Q: The target is a thioesterase from Alphaproteobacteria: MTEQTPPDGFKPHFRKSGLTDPWEPLYSSPEPDRVRMGLYLREPHCNSRGLVHGGLIAALSDNAMGLSCHAVISGEGRKLSGLVTVSMTNDFVGSAKLGQWLEIVPRVVKAGGSLAFAECLVFGNGEVISRGSASFKILS

The starting design is an 89-residue minibinder: MRRVTEADLRELLRDYPDYELIAEGPGNDPHPNNLLLVAAWHYVNYEKNALISVFAHRDPEGNLTLKAFRIDYDTGDVIEFSLFIPKNQ

This is the structural model for those sequences.
């Protein structure tokens, strides 16, 4: 048995895209005010030493924070055509390796009229390995 | 107090029978227009690369509005639709 079951509440991610398709299986937990994302680390996610790539963390952080902002804005009854990343940062404070569960836990800080702000914590097998923040332009 | 039922969701989504419920959760935050967010649901069609998010709001009189957004992730198209549920229905 080589496939691991995702944590409770996670389902196969609801969106396909050219960026994330090669990283599947990818999972998410869409909630009313956030979208958590996660996966079990495999070779395509890691550098040559089997450690998760910072670029992958940044890409999934951007996705999870953006989807979470979208959920909050939609929950306010507002229709939007999209979100465009204005800025983002990640601090890399630890690492995770092949086989470990990587999880991005975002939190929307503020969804204004034209800008939305979010942050996240990234966990490798339950230990914080990164924190992120982002701002987005709301396209309506 | 009127609650959202499975029949209400079925009626709202009658044109989208091939979507699967993947998430459901309560809301309690006041809406900016004095509407109370009482619940949300997310439905996916993996083959169509599309998501329907449904948000239920209650007004001060106790009526419910289900507002839904269908997002097509291949095209970026967003469709908004809704169902009004009077408190006495």
């Amino acid at each position: 048995m080589t496939e691991q079951t995702p944590p409770d509440g996670f389902k196969p991610h609801f969106r396909k895209s050219g960026l994330t398709d090669p990283w599947e299986p990818l999972y998410s937990s869409p909630e009313p005010d956030r979208v958590r994302m996660g996966l079990y680390l495999r070779e395509p996610h890691c550098n040559s030493r089997g450690l998760v790539h910072g670029g992958l963390i940044a890409a999934l952080s951007d996705n999870a924070m953006g989807l979470s902002c979208h959920a909050v804005i939609s929950g306010e009854g507002r229709k939007l055509s999209g979100l465009v990343t204005v800025s983002m940062t990640n601090d890399f404070v630890g690492s995770a390796k092949l086989g470990q569960w990587l999880e991005i836990v975002p939190r929307v800080v503020k969804a204004g009229g034209s800008l939305a702000f979010a942050e996240c914590l990234v966990f490798g097998n339950g230990e914080v390995i990164s924190r992120g923040s982002a701002s987005f332009k709301i396209l309506s | 107090m009127r609650r959202v039922t499975e029949a209400d969701l079925r009626e709202l989504l009658r044109d989208y029978p091939d979507y699967e419920l993947i998430a459901e959760g309560p809301g309690n935050d006041p809406h900016p227009n004095n509407l109370l967010l009482v619940a949300a649901w997310h439905y996916v069609n993996y083959e169509k690369n599309a998501l329907i998010s449904v948000f239920a709001h209650r007004d001060p009189e106790g009526n419910l509005t289900l507002k839904a957004f269908r997002i097509d992730y291949d095209t970026g198209d967003v469709i908004e639709f809704s169902l009004f549920i009077p408190k006495n229905q």

How does it sit on the target?

A: All structures and binding effects here are computed predictions, with no experimental measurement behind them. The binder makes contact mainly through its strands. Its I22, V44, L51 and Y73 gather around target F14, in a loop that also takes backbone hydrogen bonds from binder Y46 and N49. Binder A23, A40 and H42 cover target P30 and P32, while binder F55, F69 and their neighbors meet target S74 to K79, where a helix runs into a loop.

Q: The first round is H42F. What happens to this strand position beside target P30?

A: The modelled interaction gets much stronger, and this variant becomes the parent, the design on which further substitutions are made. F42 keeps target P30 and also reaches target E31. A less polar ring probably suits the proline's hydrocarbon surface better.

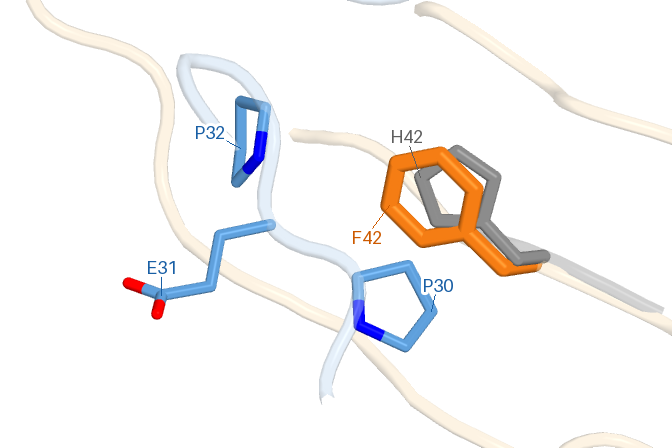
H42F beside target P30, E31 and P32, with the old side chain gray, the new one orange and target residues blue. Each close-up shows one of several predicted models, with close polar atoms joined by dashes; the text follows the consensus of the predictions, so the two can differ.

Q: Binder strand residue N49 rests against target K16 and hydrogen-bonds to its backbone. What does N49Y do?

A: It is predicted to diminish binding sharply, and the variant has no reliable placement on the target. Tyrosine may be too long to replace the short amide's hydrogen bond.

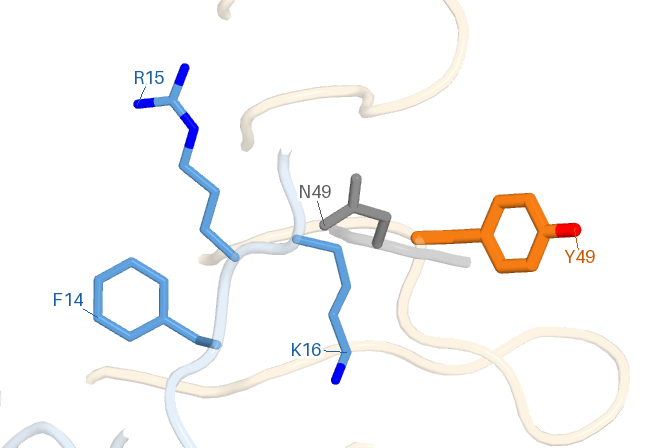
N49Y laid onto the parent's pose, near target F14, R15 and K16.

Q: How about F55S, where a binder strand lies against target S74 and G75?

A: That makes a far poorer predicted binder, with no dependable bound arrangement. Serine probably leaves bare the helix end that the ring covers.

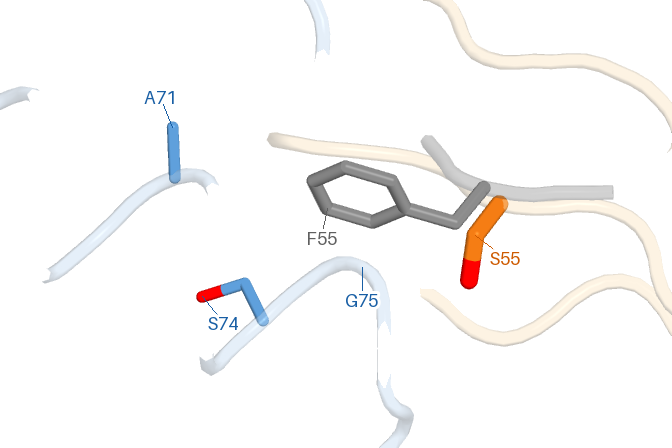
F55S with target A71, S74 and G75.

Q: F55Q offers the same target patch a longer polar side chain. How does it fare?

A: It is computed to be strongly unfavorable, and the binder's position is again uncertain. Length alone apparently cannot replace a broad nonpolar face.

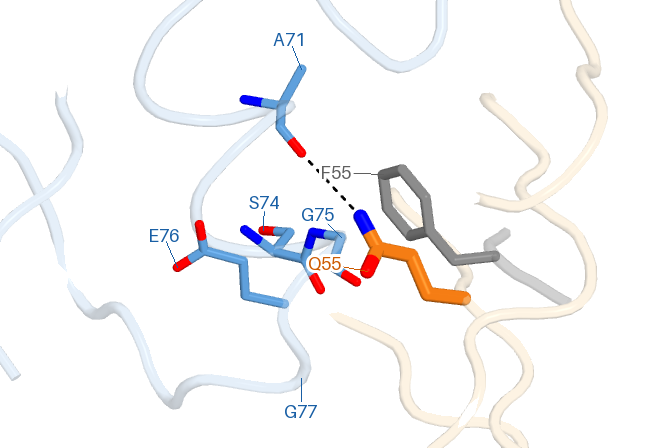
F55Q with target A71 and S74 through G77.

Q: Binder N33 sits in a loop without lasting target contact. What comes of N33G?

A: Predicted binding is essentially unchanged, so the parent stays. Glycine makes no consistent contact either, suggesting that this side chain matters little to the interface.

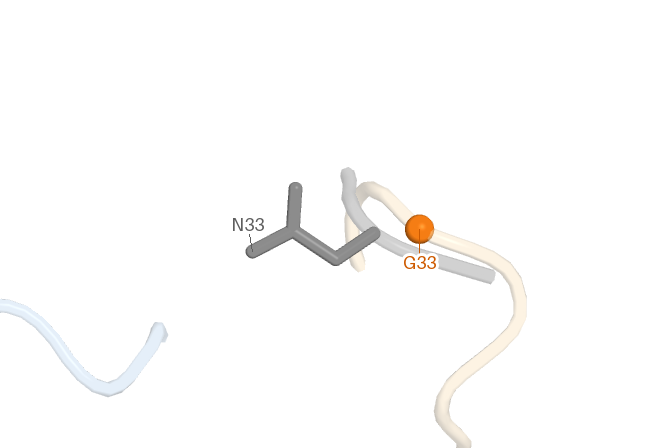
N33G, with no target residue near enough to draw.

Q: And A40R, at a strand position that touches target P32?

A: The modelled interaction gets much weaker. Arginine keeps that contact and hydrogen-bonds to the proline's backbone, and binder P26 now meets the same proline. However, binder I22 loses target K11, and binder F42 loses target E31. Accommodating the long side chain may shift the binder, costing more than the new bond returns.

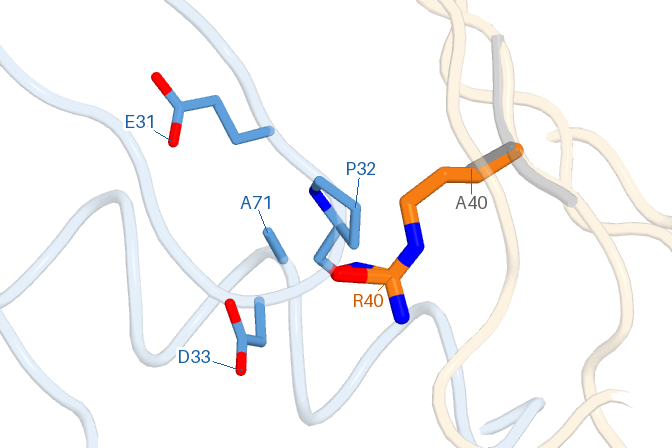
A40R among target E31, P32, D33 and A71.

Q: From its strand, binder F69 spans target S74, G77, R78 and K79. What is the effect of F69V?

A: It is predicted to diminish binding. Valine only grazes target S74, binder K67 stops packing against target G77, and binder V78 loses both its packing and its backbone hydrogen bond with target K79. The large ring seems to keep this whole loop seated against the binder.

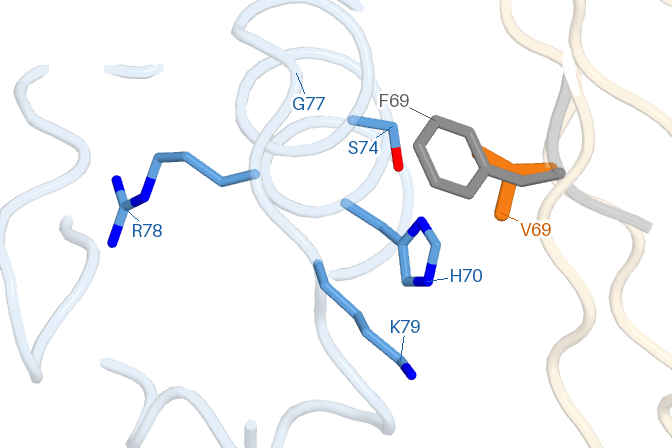
F69V with target H70, S74, G77, R78 and K79.

Q: On the same strand, binder I71 just brushes target H70. Does I71V matter?

A: The computed effect is neutral, and the substitution is not kept. Valine brushes target H70 too, so the extra methyl group of isoleucine probably contributes little.

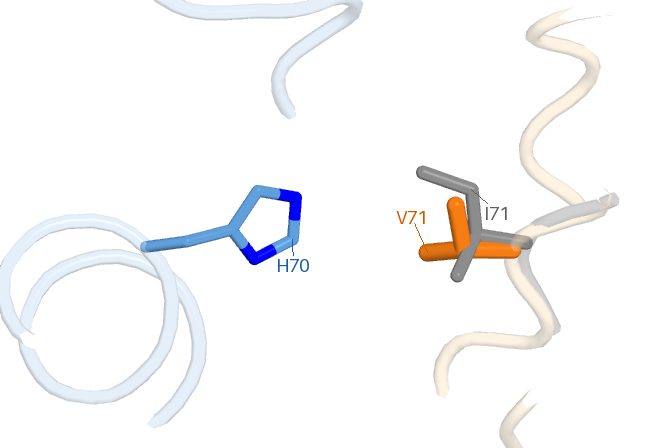
I71V next to target H70.

Q: Binder loop residue Y46 lies against target P12 and F14, hydrogen-bonding to the P12 backbone. What about Y46M?

A: The variant is a much poorer predicted binder. Methionine touches target F14 and K16, and its backbone hydrogen-bonds to K16, but the P12 contacts vanish and binder I22 loses target K11. The new contacts apparently cannot make up for tyrosine's hold on the loop.

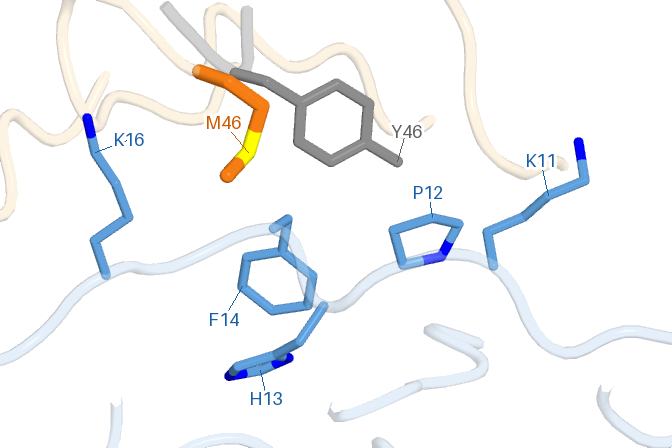
Y46M with target K11 through F14 and K16.

Q: The parent's F42 contacts target P30 and E31. How does a round with F42E turn out?

A: It is computed to be highly unfavorable, and no convincing complex emerges. Glutamate removes the ring and brings a negative charge near target E31, either of which could be responsible.

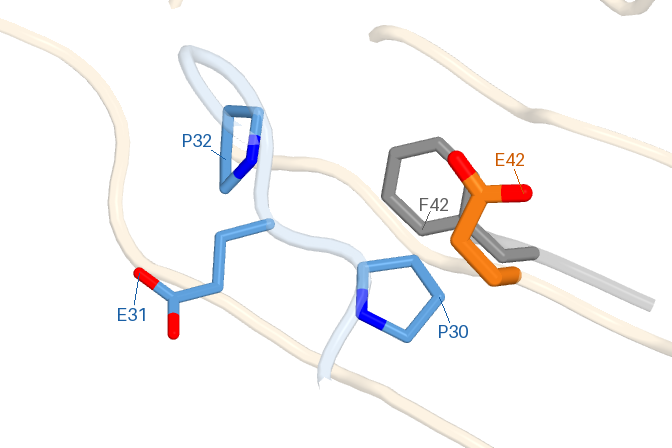
F42E beside target P30, E31 and P32.

Q: F55I puts a branched hydrophobic residue against target S74 and G75. What follows?

A: The modelled interaction becomes far weaker, leaving the binding geometry unresolved. Taken with serine and glutamine, this suggests that hydrophobicity is not enough. Glycine exposes the target's backbone, which a flat ring may cover especially well.

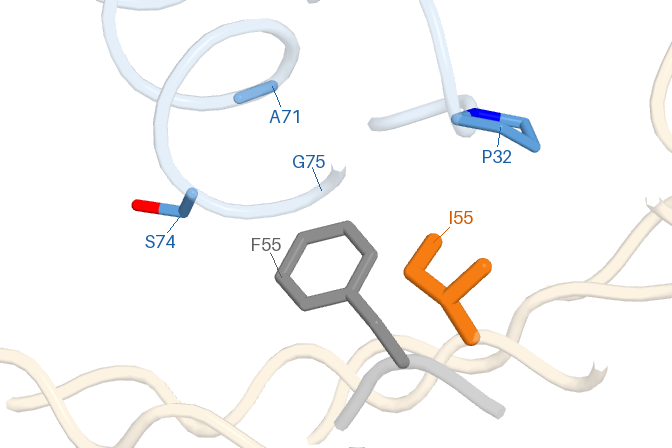
F55I with target P32, A71, S74 and G75.

Q: What does V44P do to the strand position that meets target F14?

A: It is predicted to diminish binding greatly, and the binder finds no trustworthy placement. Proline lacks a backbone NH and restricts backbone angles, so it may distort the strand.

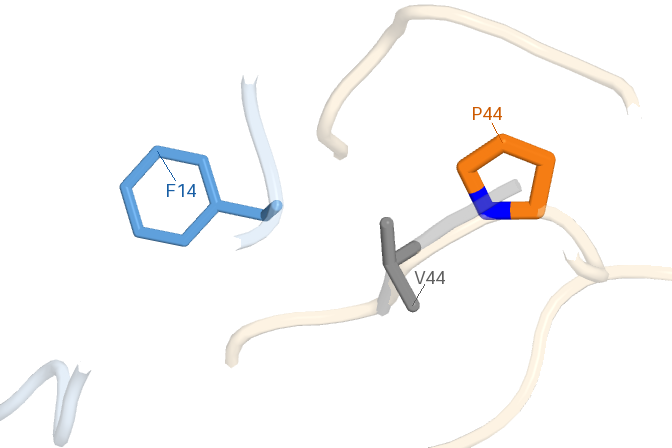
V44P laid onto the parent's pose, beside target F14.

Q: Binder P26, in the first strand, lightly touches target P32. What happens with P26S?

A: The variant is about as good a predicted binder as the parent, which is retained. Serine has no persistent target contact, so that light touch appears dispensable.

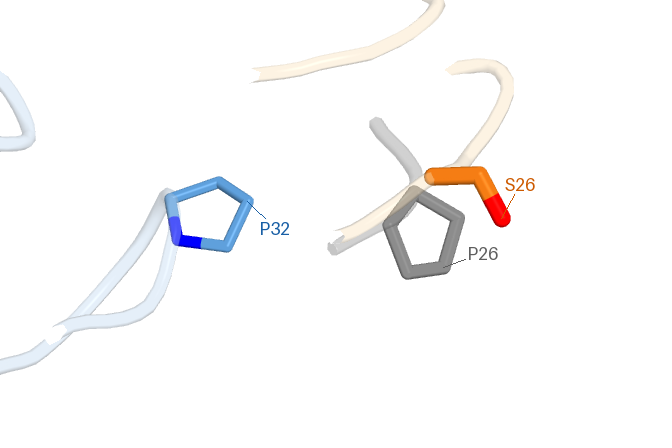
P26S near target P32.

Q: Y46K replaces the tyrosine that contacts target P12 and F14. What is the result?

A: The modelled interaction gets weaker. Lysine hydrogen-bonds to the backbone of target H13 and lies against target F14 and K16. As with methionine, target P12 is released and binder I22 loses target K11, which suggests that flexible chains reproduce the tyrosine's fit poorly.

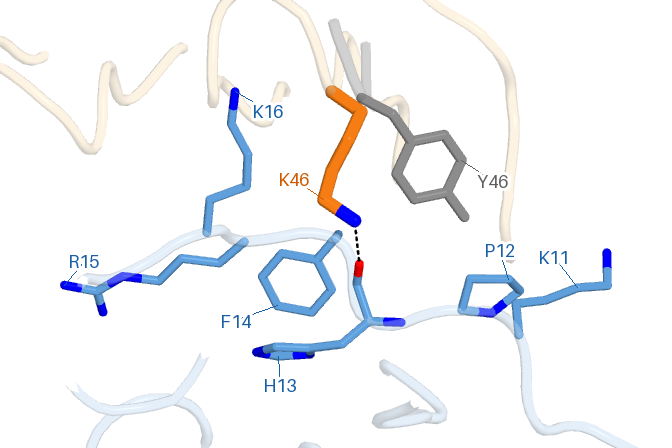
Y46K with target K11 through K16.

Q: V44L lengthens the nonpolar side chain that rests on target F14. How does that round go?

A: It yields a far poorer predicted binder, whose position on the target cannot be pinned down. Leucine may crowd target F14 or support the strand less well. Together with proline, it suggests that this position depends on valine's compact shape, branched close to the backbone.

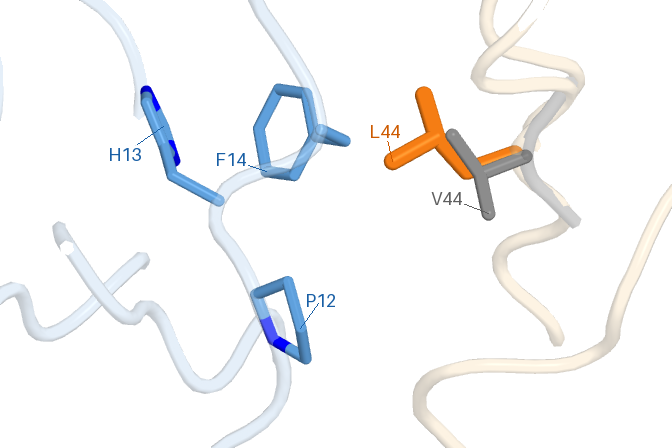
V44L laid onto the parent's pose, near target P12, H13 and F14.

Q: Binder strand residue H31 contacts target E76 in the starting design, but has no stable target contact in the parent. What does H31V bring?

A: It is predicted to boost binding, and it joins H42F in the new parent. V31 packs against target E76, as does the binder's own P32. Valine favors strand conformations and may settle this segment against the nonpolar part of the glutamate.

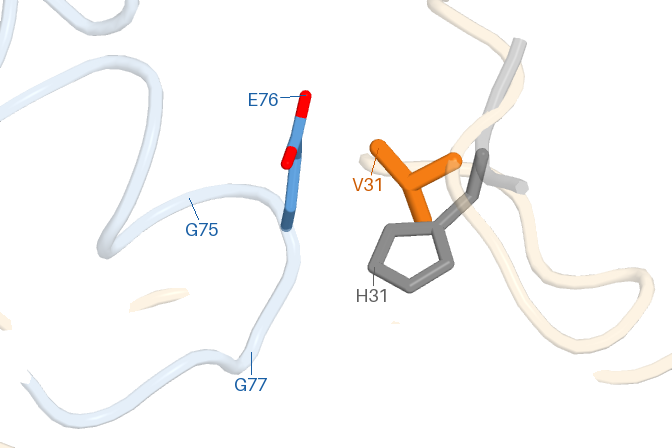
H31V with target G75, E76 and G77.

Q: Binder E80, in the sixth strand, lies alongside target K79. What does E80D do?

A: The modelled interaction stays about level, so the substitution is not carried forward. Aspartate keeps the contact and forms a salt bridge with target K79, while binder K67 loses its packing against target G77. The gain and loss may cancel, or the salt bridge may be worth little, as is common where water competes for the charges.

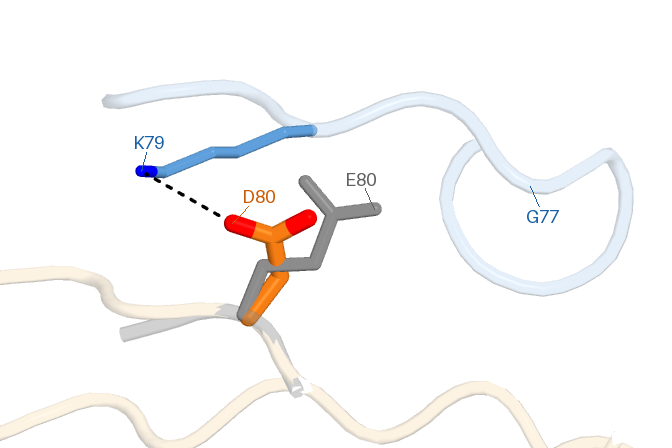
E80D beside target G77 and K79.

Q: Which design ranks highest overall?

A: The one carrying H42F and H31V: MRRVTEADLRELLRDYPDYELIAEGPGNDPVPNNLLLVAAWFYVNYEKNALISVFAHRDPEGNLTLKAFRIDYDTGDVIEFSLFIPKNQ

It is a far better predicted binder than the starting design, and its interface is modelled with confidence.

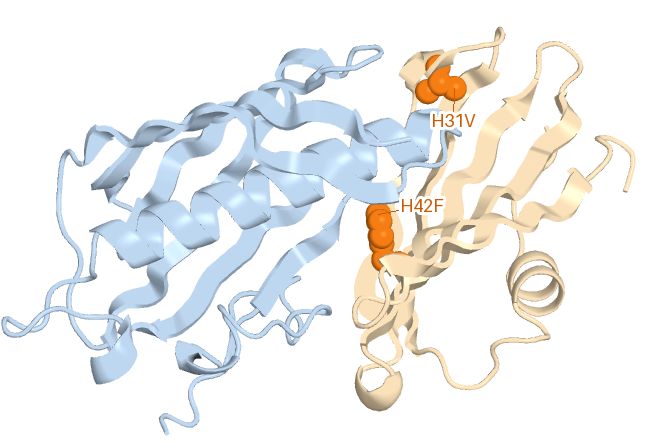
The whole final complex, with the target pale blue, the binder pale orange and the side chains from H31V and H42F as orange spheres.

Q: What does this target want from a binder?

A: The predictions favor aromatic rings on three patches. Binder F42 covers target P30 and E31, binder F55 and F69 cover the helix end and loop from target S74 to K79, and binder Y46 holds target P12. Around those rings they favor compact residues on the binder: V44 against target F14, A40 against target P32, V31 against target E76, and N49 hydrogen-bonded to the backbone of target K16.

They disfavor trading those rings for the polar, charged or aliphatic side chains tried, as well as arginine at binder position 40, proline or leucine at 44, and tyrosine at 49. Binder positions 26, 33, 71 and 80 each tolerate the substitution tried, without predicted gain. A new hydrogen bond or salt bridge does not by itself promise a better predicted binder, and keeping the close fit across all three patches appears to matter more.